# Nanobody substitutions against C1q-related factor-like

The target was C1q-related factor-like from Ovalentaria incertae sedis.

Target sequence, possibly a single domain: MNFYVAFFTLLFCGLTLAQYTNGTYESEDSQAQSCHPDMCQLMKDFDVMKENQEDMKTRLKNCENHMLKLKKVAPRVVFSAKTNASAAIGPYNKDTILVYGKVITNMGNAYNPDTGIFTAPVTGTYYFTFFYHAGGEQWSHLSLIKNSEIILDSSDHRTADDEADNGGNAVFLQLQRGDLVFVRLRASTHVWGEGYGTSFSGFLLDYD

Starting nanobody, numbered sequentially rather than by an antibody scheme: EVQLVESGGGLVQAGGSLRLSCVASGISLSKIVLAWYRQPPGNERDWVATILEDITSYADSVKGRFTVSRDNAKNTLYLQMNSLEPEDTATYYCWDENRNIWGQGTLVTVSS

Structure prediction before any mutation:
């Protein structure tokens, strides 16, 4: 919940109400024939004030409801996870969802450490990173997938010198509620597991 | 309303094979994440396998023995279980991850 947005909203509601109530009314109303002219005018002014008060109460209630709605709709969505395995993951015969089963953080529970899939709980802009450790003589090829679409790739080729390397990529990504994001391990490639920097992270930057 | 109904469970001897089915109604299985979970007697549910289109993933304990697949024409998810072990005894559930909807489960018992 952004405190400044809630505070600014209250100021706008207050300012608008102040501008709305500045008025003087002339009366041609004969309904007050049984009262002194000064009292008749006072009664009309009182009625106008009551109407304005009721209008202000309604608008204030609407602003309060909107503030509560904003507060409830701004969830924390943050995750970081790493793989469980202490050795190589892959190669496999088919493209595989890379499961980061060891949760470091999972605020909002949008990342499922069983399946390796992040599900956007709200429409908004998200940030994702993935990193991996590549073992020297084997290829590594990871892709960040949104639903069925490849968003990013990162790969590392074999080296003759047995030099390990780290790779990864990052993206800001607009998601709709229910969109899925995960890391795909390409068939016939591998990465190294826990303790080698193979991780997946993301968070909600701003919601719509 | 979306429903998932598992079937194909039963008693099988160790080393045997069994194929579980999960029939979906109220949804198309294309472009959604489907998973198999199992709950051994007296234990919590354990993840078994996941499928999204052609992409699959398996728990280490079942790799090479279990195969997940789908038939979109029959709106059915399958789990082919080979080389069954007594430790595979559990109630097996299918799960729609997109909607967080579970089936009722089908019991698999693997005898020694």
């Amino acid at each position: 919940m952004n405190f400044y947005v809630a505070f600014f909203t209250l100021l706008f509601c207050g300012l608008t109400l102040a501008q709305y109530t500045n008025g003087t009314y002339e009366s041609e109303d004969s309904q007050a024939q049984s009262c002194h002219p000064d009292m008749c005018q006072l009664m009309k002014d009182f009625d106008v004030m009551k109407e304005n008060q009721e209008d202000m109460k309604t608008r204030l209630k609407n602003c309060e409801n909107h503030m509560l709605k904003l507060k409830k709709v701004a969830p924390r969505v943050v995750f970081s996870a790493k793989t469980n395995a202490s050795a190589a993951i892959g190669p496999y015969n088919k493209d595989t969802i890379l499961v980061y089963g060891k949760v470091i953080t999972n605020m909002g529970n949008a990342y499922n450490p069983d399946t390796g899939i992040f599900t956007a709980p709200v429409t908004g802009t998200y940030y994702f990173t993935f990193f991996y450790h590549a073992g020297g003589e084997q290829w590594s090829h990871l892709s960040l997938i949104k639903n069925s679409e490849i968003i990013l790739d990162s790969s590392d080729h074999r080296t003759a010198d047995d030099e390990a390397d780290n790779g990864g990529n990052a993206v800001f990504l607009q998601l709709q509620r229910g969109d899925l994001v995960f890391v795909r391990l390409r068939a016939s490639t591998h990465v190294w597991g826990e303790g080698y920097g193979t991780s997946f992270s993301g968070f909600l930057l701003d919601y719509d | 309303e979306v429903q998932l109904v598992e079937s194909g469970g039963g008693l099988v001897q160790a080393g045997g094979s069994l194929r579980l089915s999960c029939v979906a109604s109220g949804i198309s299985l294309s472009k959604i994440v489907l998973a198999w979970y199992r709950q051994p007697p007296g234990n919590e549910r354990d993840w078994v396998a996941t499928i999204l289109e052609d992409i699959t993933s398996y728990a280490d304990s079942v790799k090479g023995r279990f195969t997940v697949s789908r038939d979109n024409a029959k709106n059915t998810l399958y789990l082919q279980m080979n080389s069954l072990e007594p430790e595979d005894t559990a109630t097996y559930y299918c799960w729609d991850e997109n909607r967080n909807i579970w089936g009722q489960g089908t019991l698999v018992t693997v005898s020694s």

Nothing here rests on binding measurements, as every structure and outcome was predicted.

## Trial 1: I to R at position 55

Changing I to R at position 55, in the binder's CDR2, was predicted to impair binding severely relative to the starting design, which remained the reference. I55 had rested against target D95, T96, I97, F182 and R184, whereas the variant could not be placed reliably. A positive charge was probably ill suited to a partly hydrophobic patch that already held an arginine.

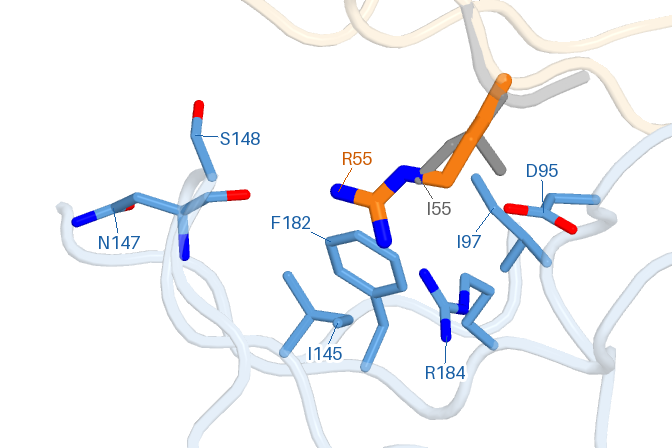
I to R at position 55, overlaid on the reference pose near target D95, I97, F182 and R184, with the old side chain gray, the new one orange and target residues blue. In every panel, a dashed line is a polar contact in that particular model; the discussion ignores those that don't recur across predictions.

## Trial 2: T to Y at position 56 and S to E at position 57

With T to Y at position 56 and S to E at position 57, both in CDR2, the nanobody was predicted to bind far worse. Binder T56 had only grazed target D95, T96 and I97, while S57 had hydrogen-bonded to the I97 backbone. No dependable complex emerged, and either substitution could have been responsible.

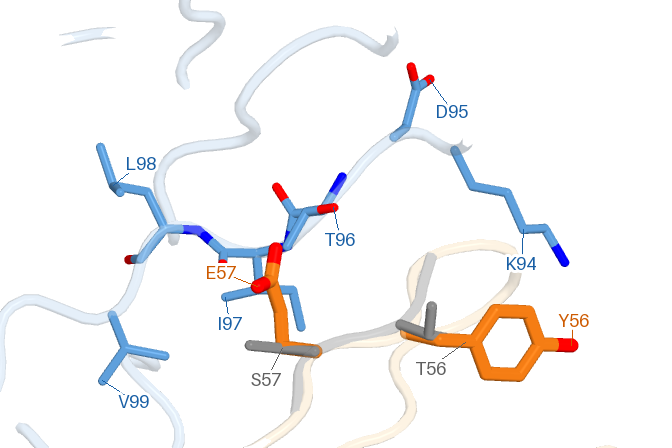
T to Y at position 56 and S to E at position 57, overlaid beside target K94 through V99.

## Trial 3: V to F at position 33 and D to N at position 54

Combining V to F at position 33 (CDR1) with D to N at position 54 (CDR2) was predicted to be harmful. Binder V33 had nestled against target I117 and L180, and D54 had made no consistent contact. The variant's placement was uncertain. A phenyl ring may have crowded that hydrophobic spot, but neither substitution was tried alone.

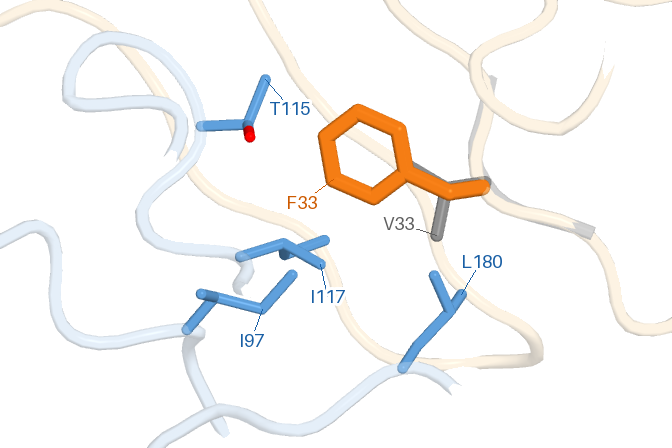
V to F at position 33, overlaid near target I97, T115, I117 and L180.

## Trial 4: K to V at position 31

Substituting K to V at position 31, in CDR1, made the nanobody much less likely to bind, by the model. K31 had merely brushed target S148, yet the variant had no reliable binding mode. So light a contact did not explain so large a loss.

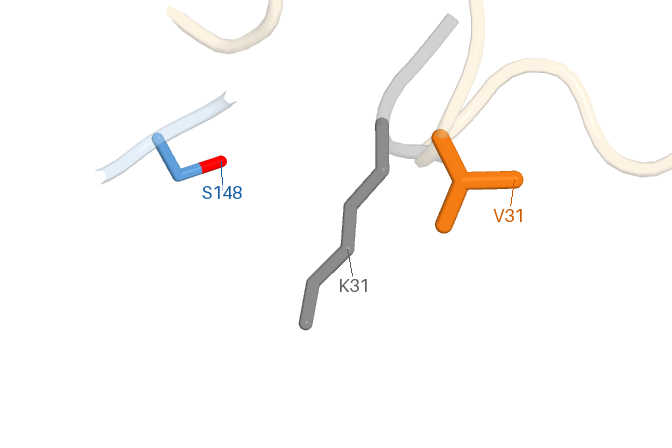
K to V at position 31, overlaid near target S148.

## Trial 5: K to E at position 31 and E to F at position 97

Together, K to E at position 31 and E to F at position 97 were predicted to impair binding greatly. In the binder's CDR3, E97 had lain against target N112 and T115 and hydrogen-bonded to both, which a phenylalanine side chain cannot do. The variant could not be positioned with confidence, and the charge reversal at position 31 may also have contributed.

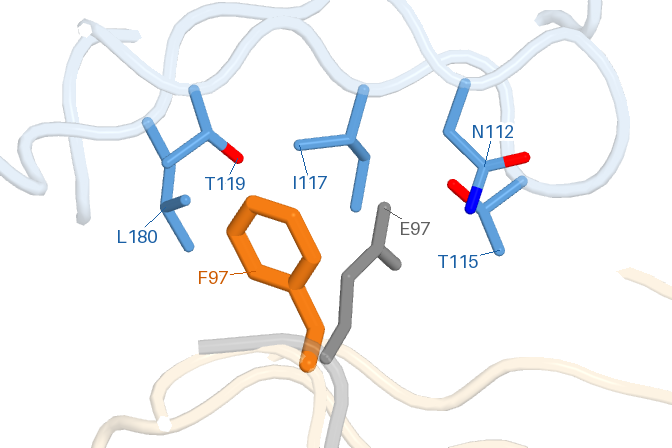
E to F at position 97, overlaid near target N112, T115, I117 and T119.

## Trial 6: E to W at position 97

On its own, E to W at position 97 was predicted to be very harmful. No trustworthy arrangement replaced the one in which E97 had bonded to target N112 and T115. This suggested that the amide and hydroxyl there favored a flexible polar partner over a bulky ring.

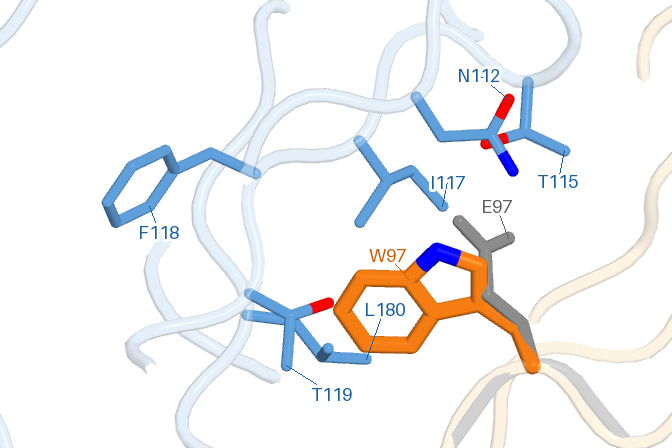
E to W at position 97, overlaid near target N112, T115, I117 and T119.

## Trial 7: T to I at position 50

The variant with T to I at position 50, in CDR2, was predicted to bind more weakly. T50 had sat against target T115, and the new complex was too uncertain to interpret. Isoleucine adds bulk and removes a hydroxyl, either of which might have mattered.

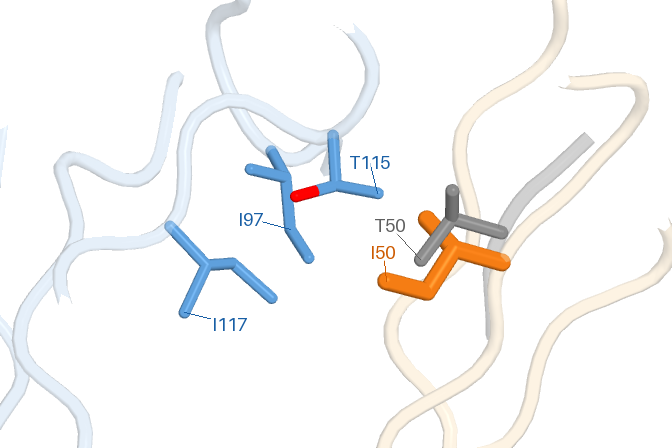
T to I at position 50, with target I97, T115 and I117.

## Trial 8: T to I at position 50 and I to F at position 55

Pairing T to I at position 50 with I to F at position 55 was predicted to impair binding. Binder T50 had touched target T115, and I55 had covered the patch around target I97 and F182. The variant found no settled orientation. Because I50 alone had also been unfavorable, little could be inferred about F55.

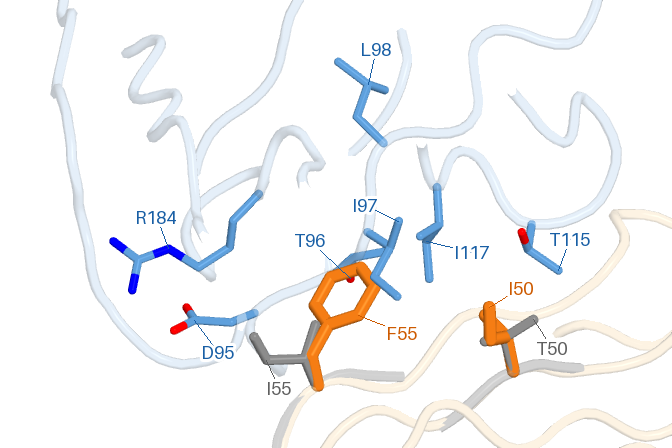
T to I at position 50 and I to F at position 55, overlaid near target D95, I97, T115 and R184.

## Trial 9: N to R at position 98

Changing N to R at position 98, in CDR3, was predicted to improve binding, and this variant became the reference. N98 had only skimmed target G178 and L180. R98 lay against both, hydrogen-bonded to the G178 backbone and formed a salt bridge with target D179. Its length and charge probably let it engage a stretch that asparagine could hardly reach.

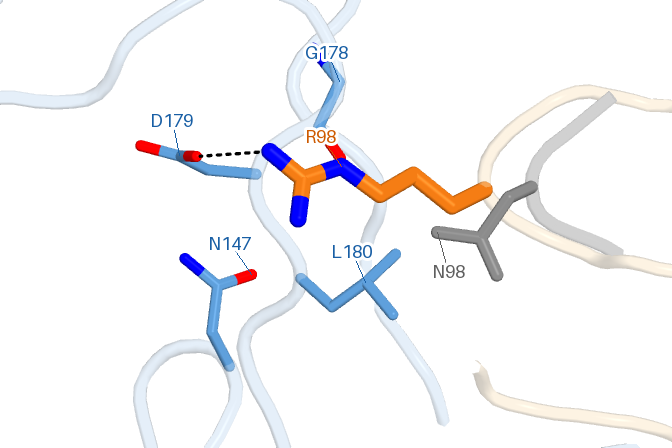
N to R at position 98, with target N147, G178, D179 and L180.

## Trial 10: T to S at position 50 and L to Y at position 52

With T to S at position 50 and L to Y at position 52, the nanobody was predicted to bind far more weakly. In the reference's CDR2, T50 had only light contact with target I97, T115 and I117, while L52 leaned on target F182. The variant's geometry was unresolved. Tyrosine may have been too large or polar there, though serine's share was unknown.

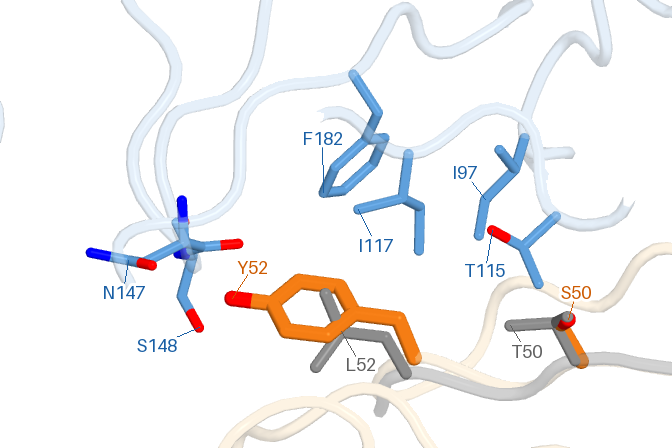
T to S at position 50 and L to Y at position 52, overlaid near target I97, T115, I117 and F182.

## Trial 11: T to I at position 50

Repeated with R98 present, T to I at position 50 was predicted to be harmful. I50 pressed against target T115, which T50 had only grazed. However, framework residue Y37 lost its hydrogen bond and packing with target D114, and binder E97 lost its bond to target N112. The closer local fit apparently came at the expense of neighboring polar contacts.

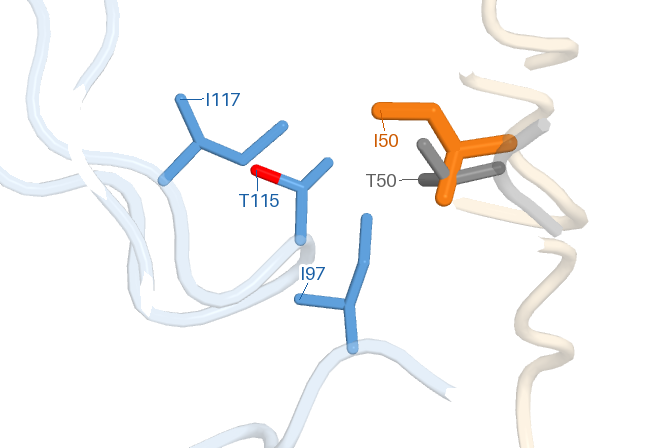
T to I at position 50, with target I97, T115 and I117.

## Trial 12: E to I at position 53 and R to W at position 98

Introducing E to I at position 53 and R to W at position 98 left the nanobody far less likely to bind, by the model. In CDR2, E53 had hydrogen-bonded to target S148, while R98 had engaged target G178, D179 and L180. No credible complex resulted. Both substitutions traded charged side chains for hydrophobic ones, and their effects could not be separated.

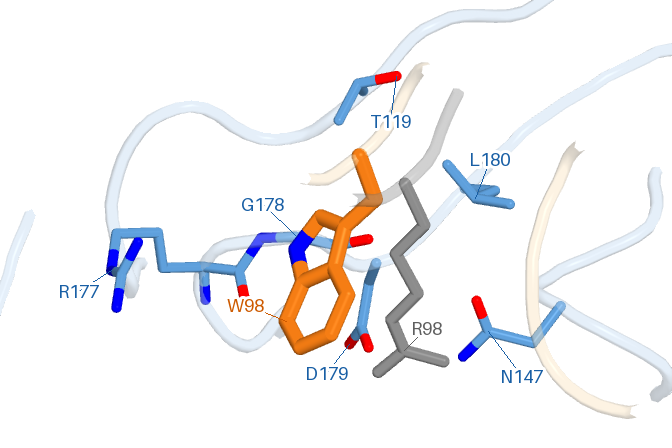
R to W at position 98, with target T119, G178, D179 and L180.

## Trial 13: S to N at position 57

The substitution S to N at position 57 was predicted to improve binding greatly, and it joined R98 in the reference. By then S57 had only glancing contact with target T96, I97 and V99. N57 packed against I97 and hydrogen-bonded to its backbone, plausibly because the amide reached farther than a hydroxyl.

Elsewhere, binder T50, L52 and E97 gained packing with target T115, I97 and N112, respectively, while binder W47 lost its packing with T115.

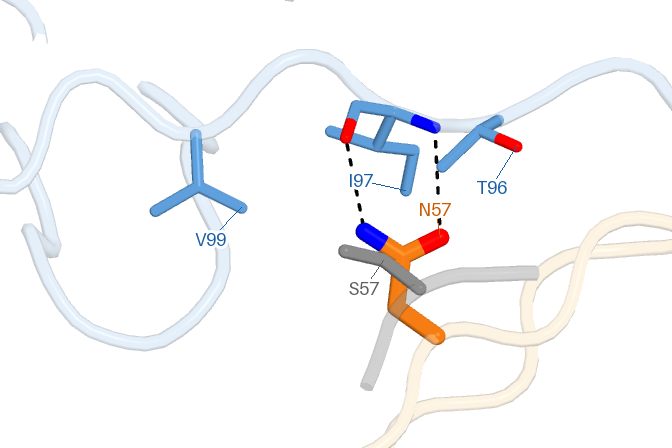
S to N at position 57, with target T96, I97 and V99.

## Trial 14: I to F at position 55

Alone, I to F at position 55 was predicted to impair binding severely. F55 kept the contacts of I55 with target T96, I97 and R184 and added D95 and F182, and binder L52 reached target L180. However, hydrogen bonds from binder Y37 to target N112 and from R98 to the target G178 backbone disappeared, as did E97's packing with target I117. The ring may have shifted the binder in a way that the rest of this interface accommodated poorly.

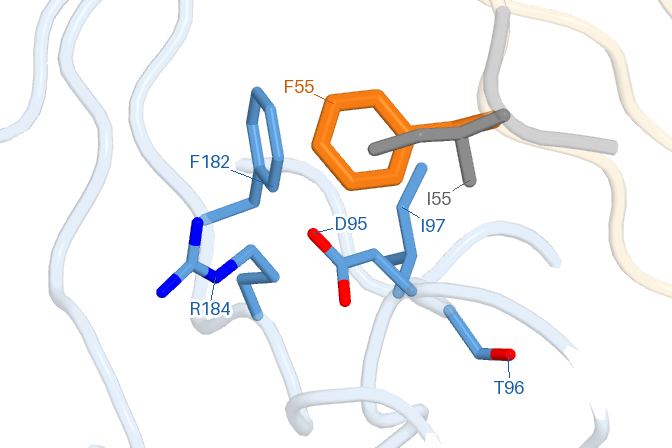
I to F at position 55, with target D95, T96, I97, F182 and R184.

## Trial 15: L to E at position 52 and R to V at position 98

The variant carrying L to E at position 52 and R to V at position 98 was predicted to bind much worse. L52 had contacted target I97 and F182, and R98 had reached target G178 and L180. The new binding mode was unclear. Placing a carboxylate against hydrophobic residues was a plausible cost, as was shortening residue 98.

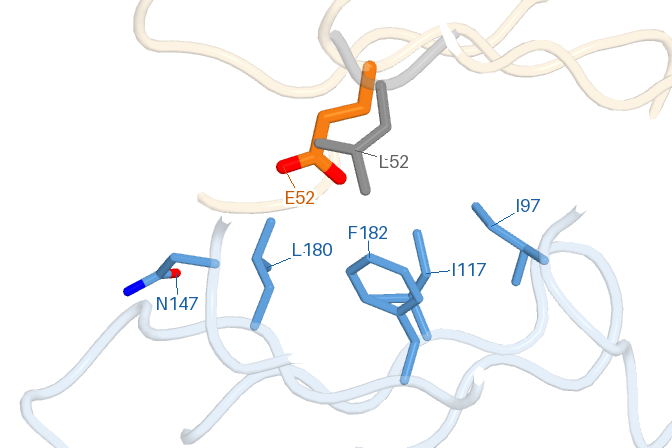
L to E at position 52, overlaid near target I97, I117, L180 and F182.

## Trial 16: I to F at position 55 and E to Q at position 97

Combining I to F at position 55 with E to Q at position 97 was predicted to be helpful, and both entered the reference. F55 again added target D95 and F182 to its contacts. Q97 kept the hydrogen bond to target T115 and the packing with N112, but exchanged the N112 bond for bonds to T119 and the I117 backbone.

Binder V33, L52 and W95 gained packing with target T115, L180 and N112, respectively. Binder N57 lost its packing with target I97, and Y37 and R98 lost the same bonds as in trial 14. Only Q97 distinguished this variant from that one, so it accounted for the reversal, perhaps because an amide donates hydrogen bonds as well as accepting them. Q97 was never tried without F55.

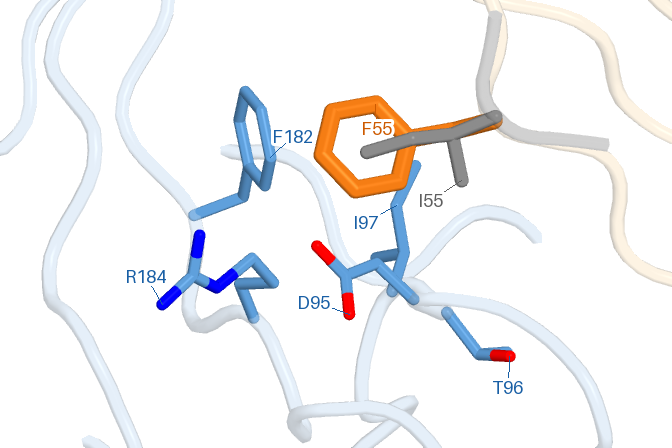
I to F at position 55, with target D95, T96, I97, F182 and R184.

## Trial 17: Q to K at position 97

Changing Q to K at position 97 was predicted to be highly harmful. Q97 had bonded to target T115, T119 and the I117 backbone, whereas the variant could not be seated reliably. Lysine is longer, charged and unable to accept hydrogen bonds, so it probably could not reproduce that network.

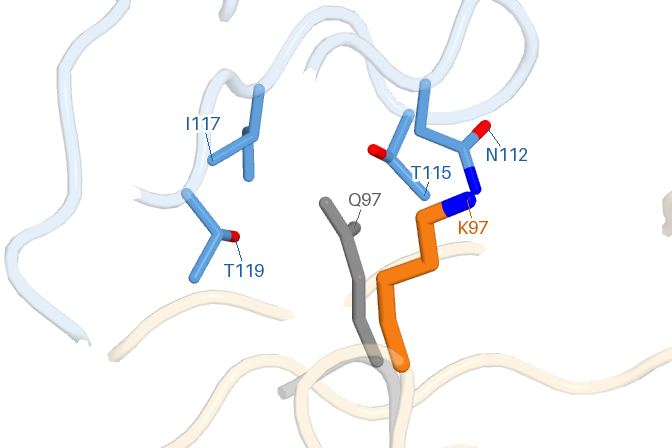
Q to K at position 97, overlaid near target N112, T115, I117 and T119.

## Trial 18: R to L at position 98

The substitution R to L at position 98 was predicted to be harmless but brought no clear gain, so the reference kept R98. Both side chains rested against target T119 and G178. Arginine no longer made its earlier hydrogen bond or salt bridge, which may explain why leucine served about as well.

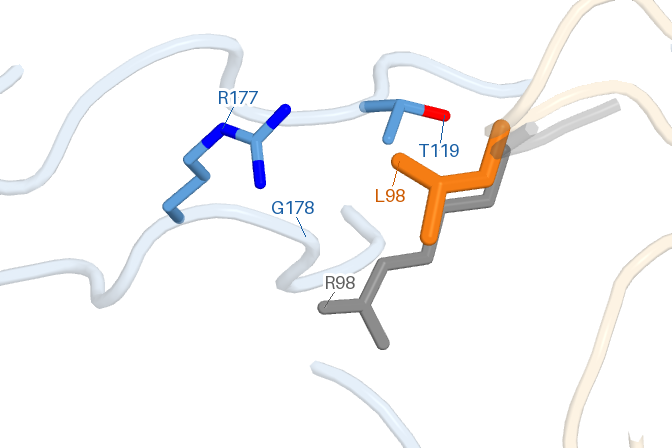
R to L at position 98, with target T119, R177 and G178.

## The final design

The best design came from trial 16 and carried I to F at position 55, S to N at position 57, E to Q at position 97 and N to R at position 98. It was predicted to bind far more tightly than the start, with a confidently modelled interface.

Final sequence: EVQLVESGGGLVQAGGSLRLSCVASGISLSKIVLAWYRQPPGNERDWVATILEDFTNYADSVKGRFTVSRDNAKNTLYLQMNSLEPEDTATYYCWDQRRNIWGQGTLVTVSS

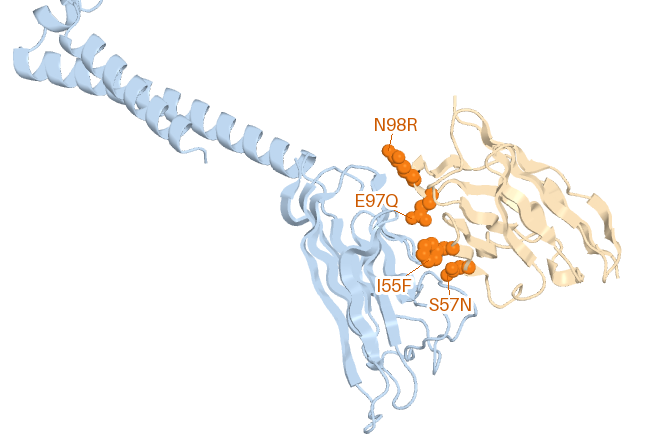
The final complex, with the target pale blue, the binder pale orange and side chains that differ from the start as orange spheres.

## What the predictions favored

The predictions favored modest hydrophobic side chains, binder V33 and L52, against target I97, I117, L180 and F182. Binder position 55 covered the adjoining patch with isoleucine, or with phenylalanine when Q97 was present. Neutral amides were preferred at positions 57 and 97, where they bonded to the target backbone. At position 98, arginine outperformed asparagine, although leucine sufficed in the final setting.

Around these, binder Y37 and W47 met target D114, T50 met target T115, E53 bonded to target S148, and T56 and the D54 backbone bonded to target K94.

The predictions disfavored binder V31, I50, R55, W97 and K97, as well as F55 alongside E97. Aromatics at positions 33, 52, 56 and 98 and glutamate at 52 or 57 appeared only in unfavorable pairs, so the evidence against them was weaker. Extra local packing was no guarantee of better predicted binding, since it could coincide with lost hydrogen bonds elsewhere.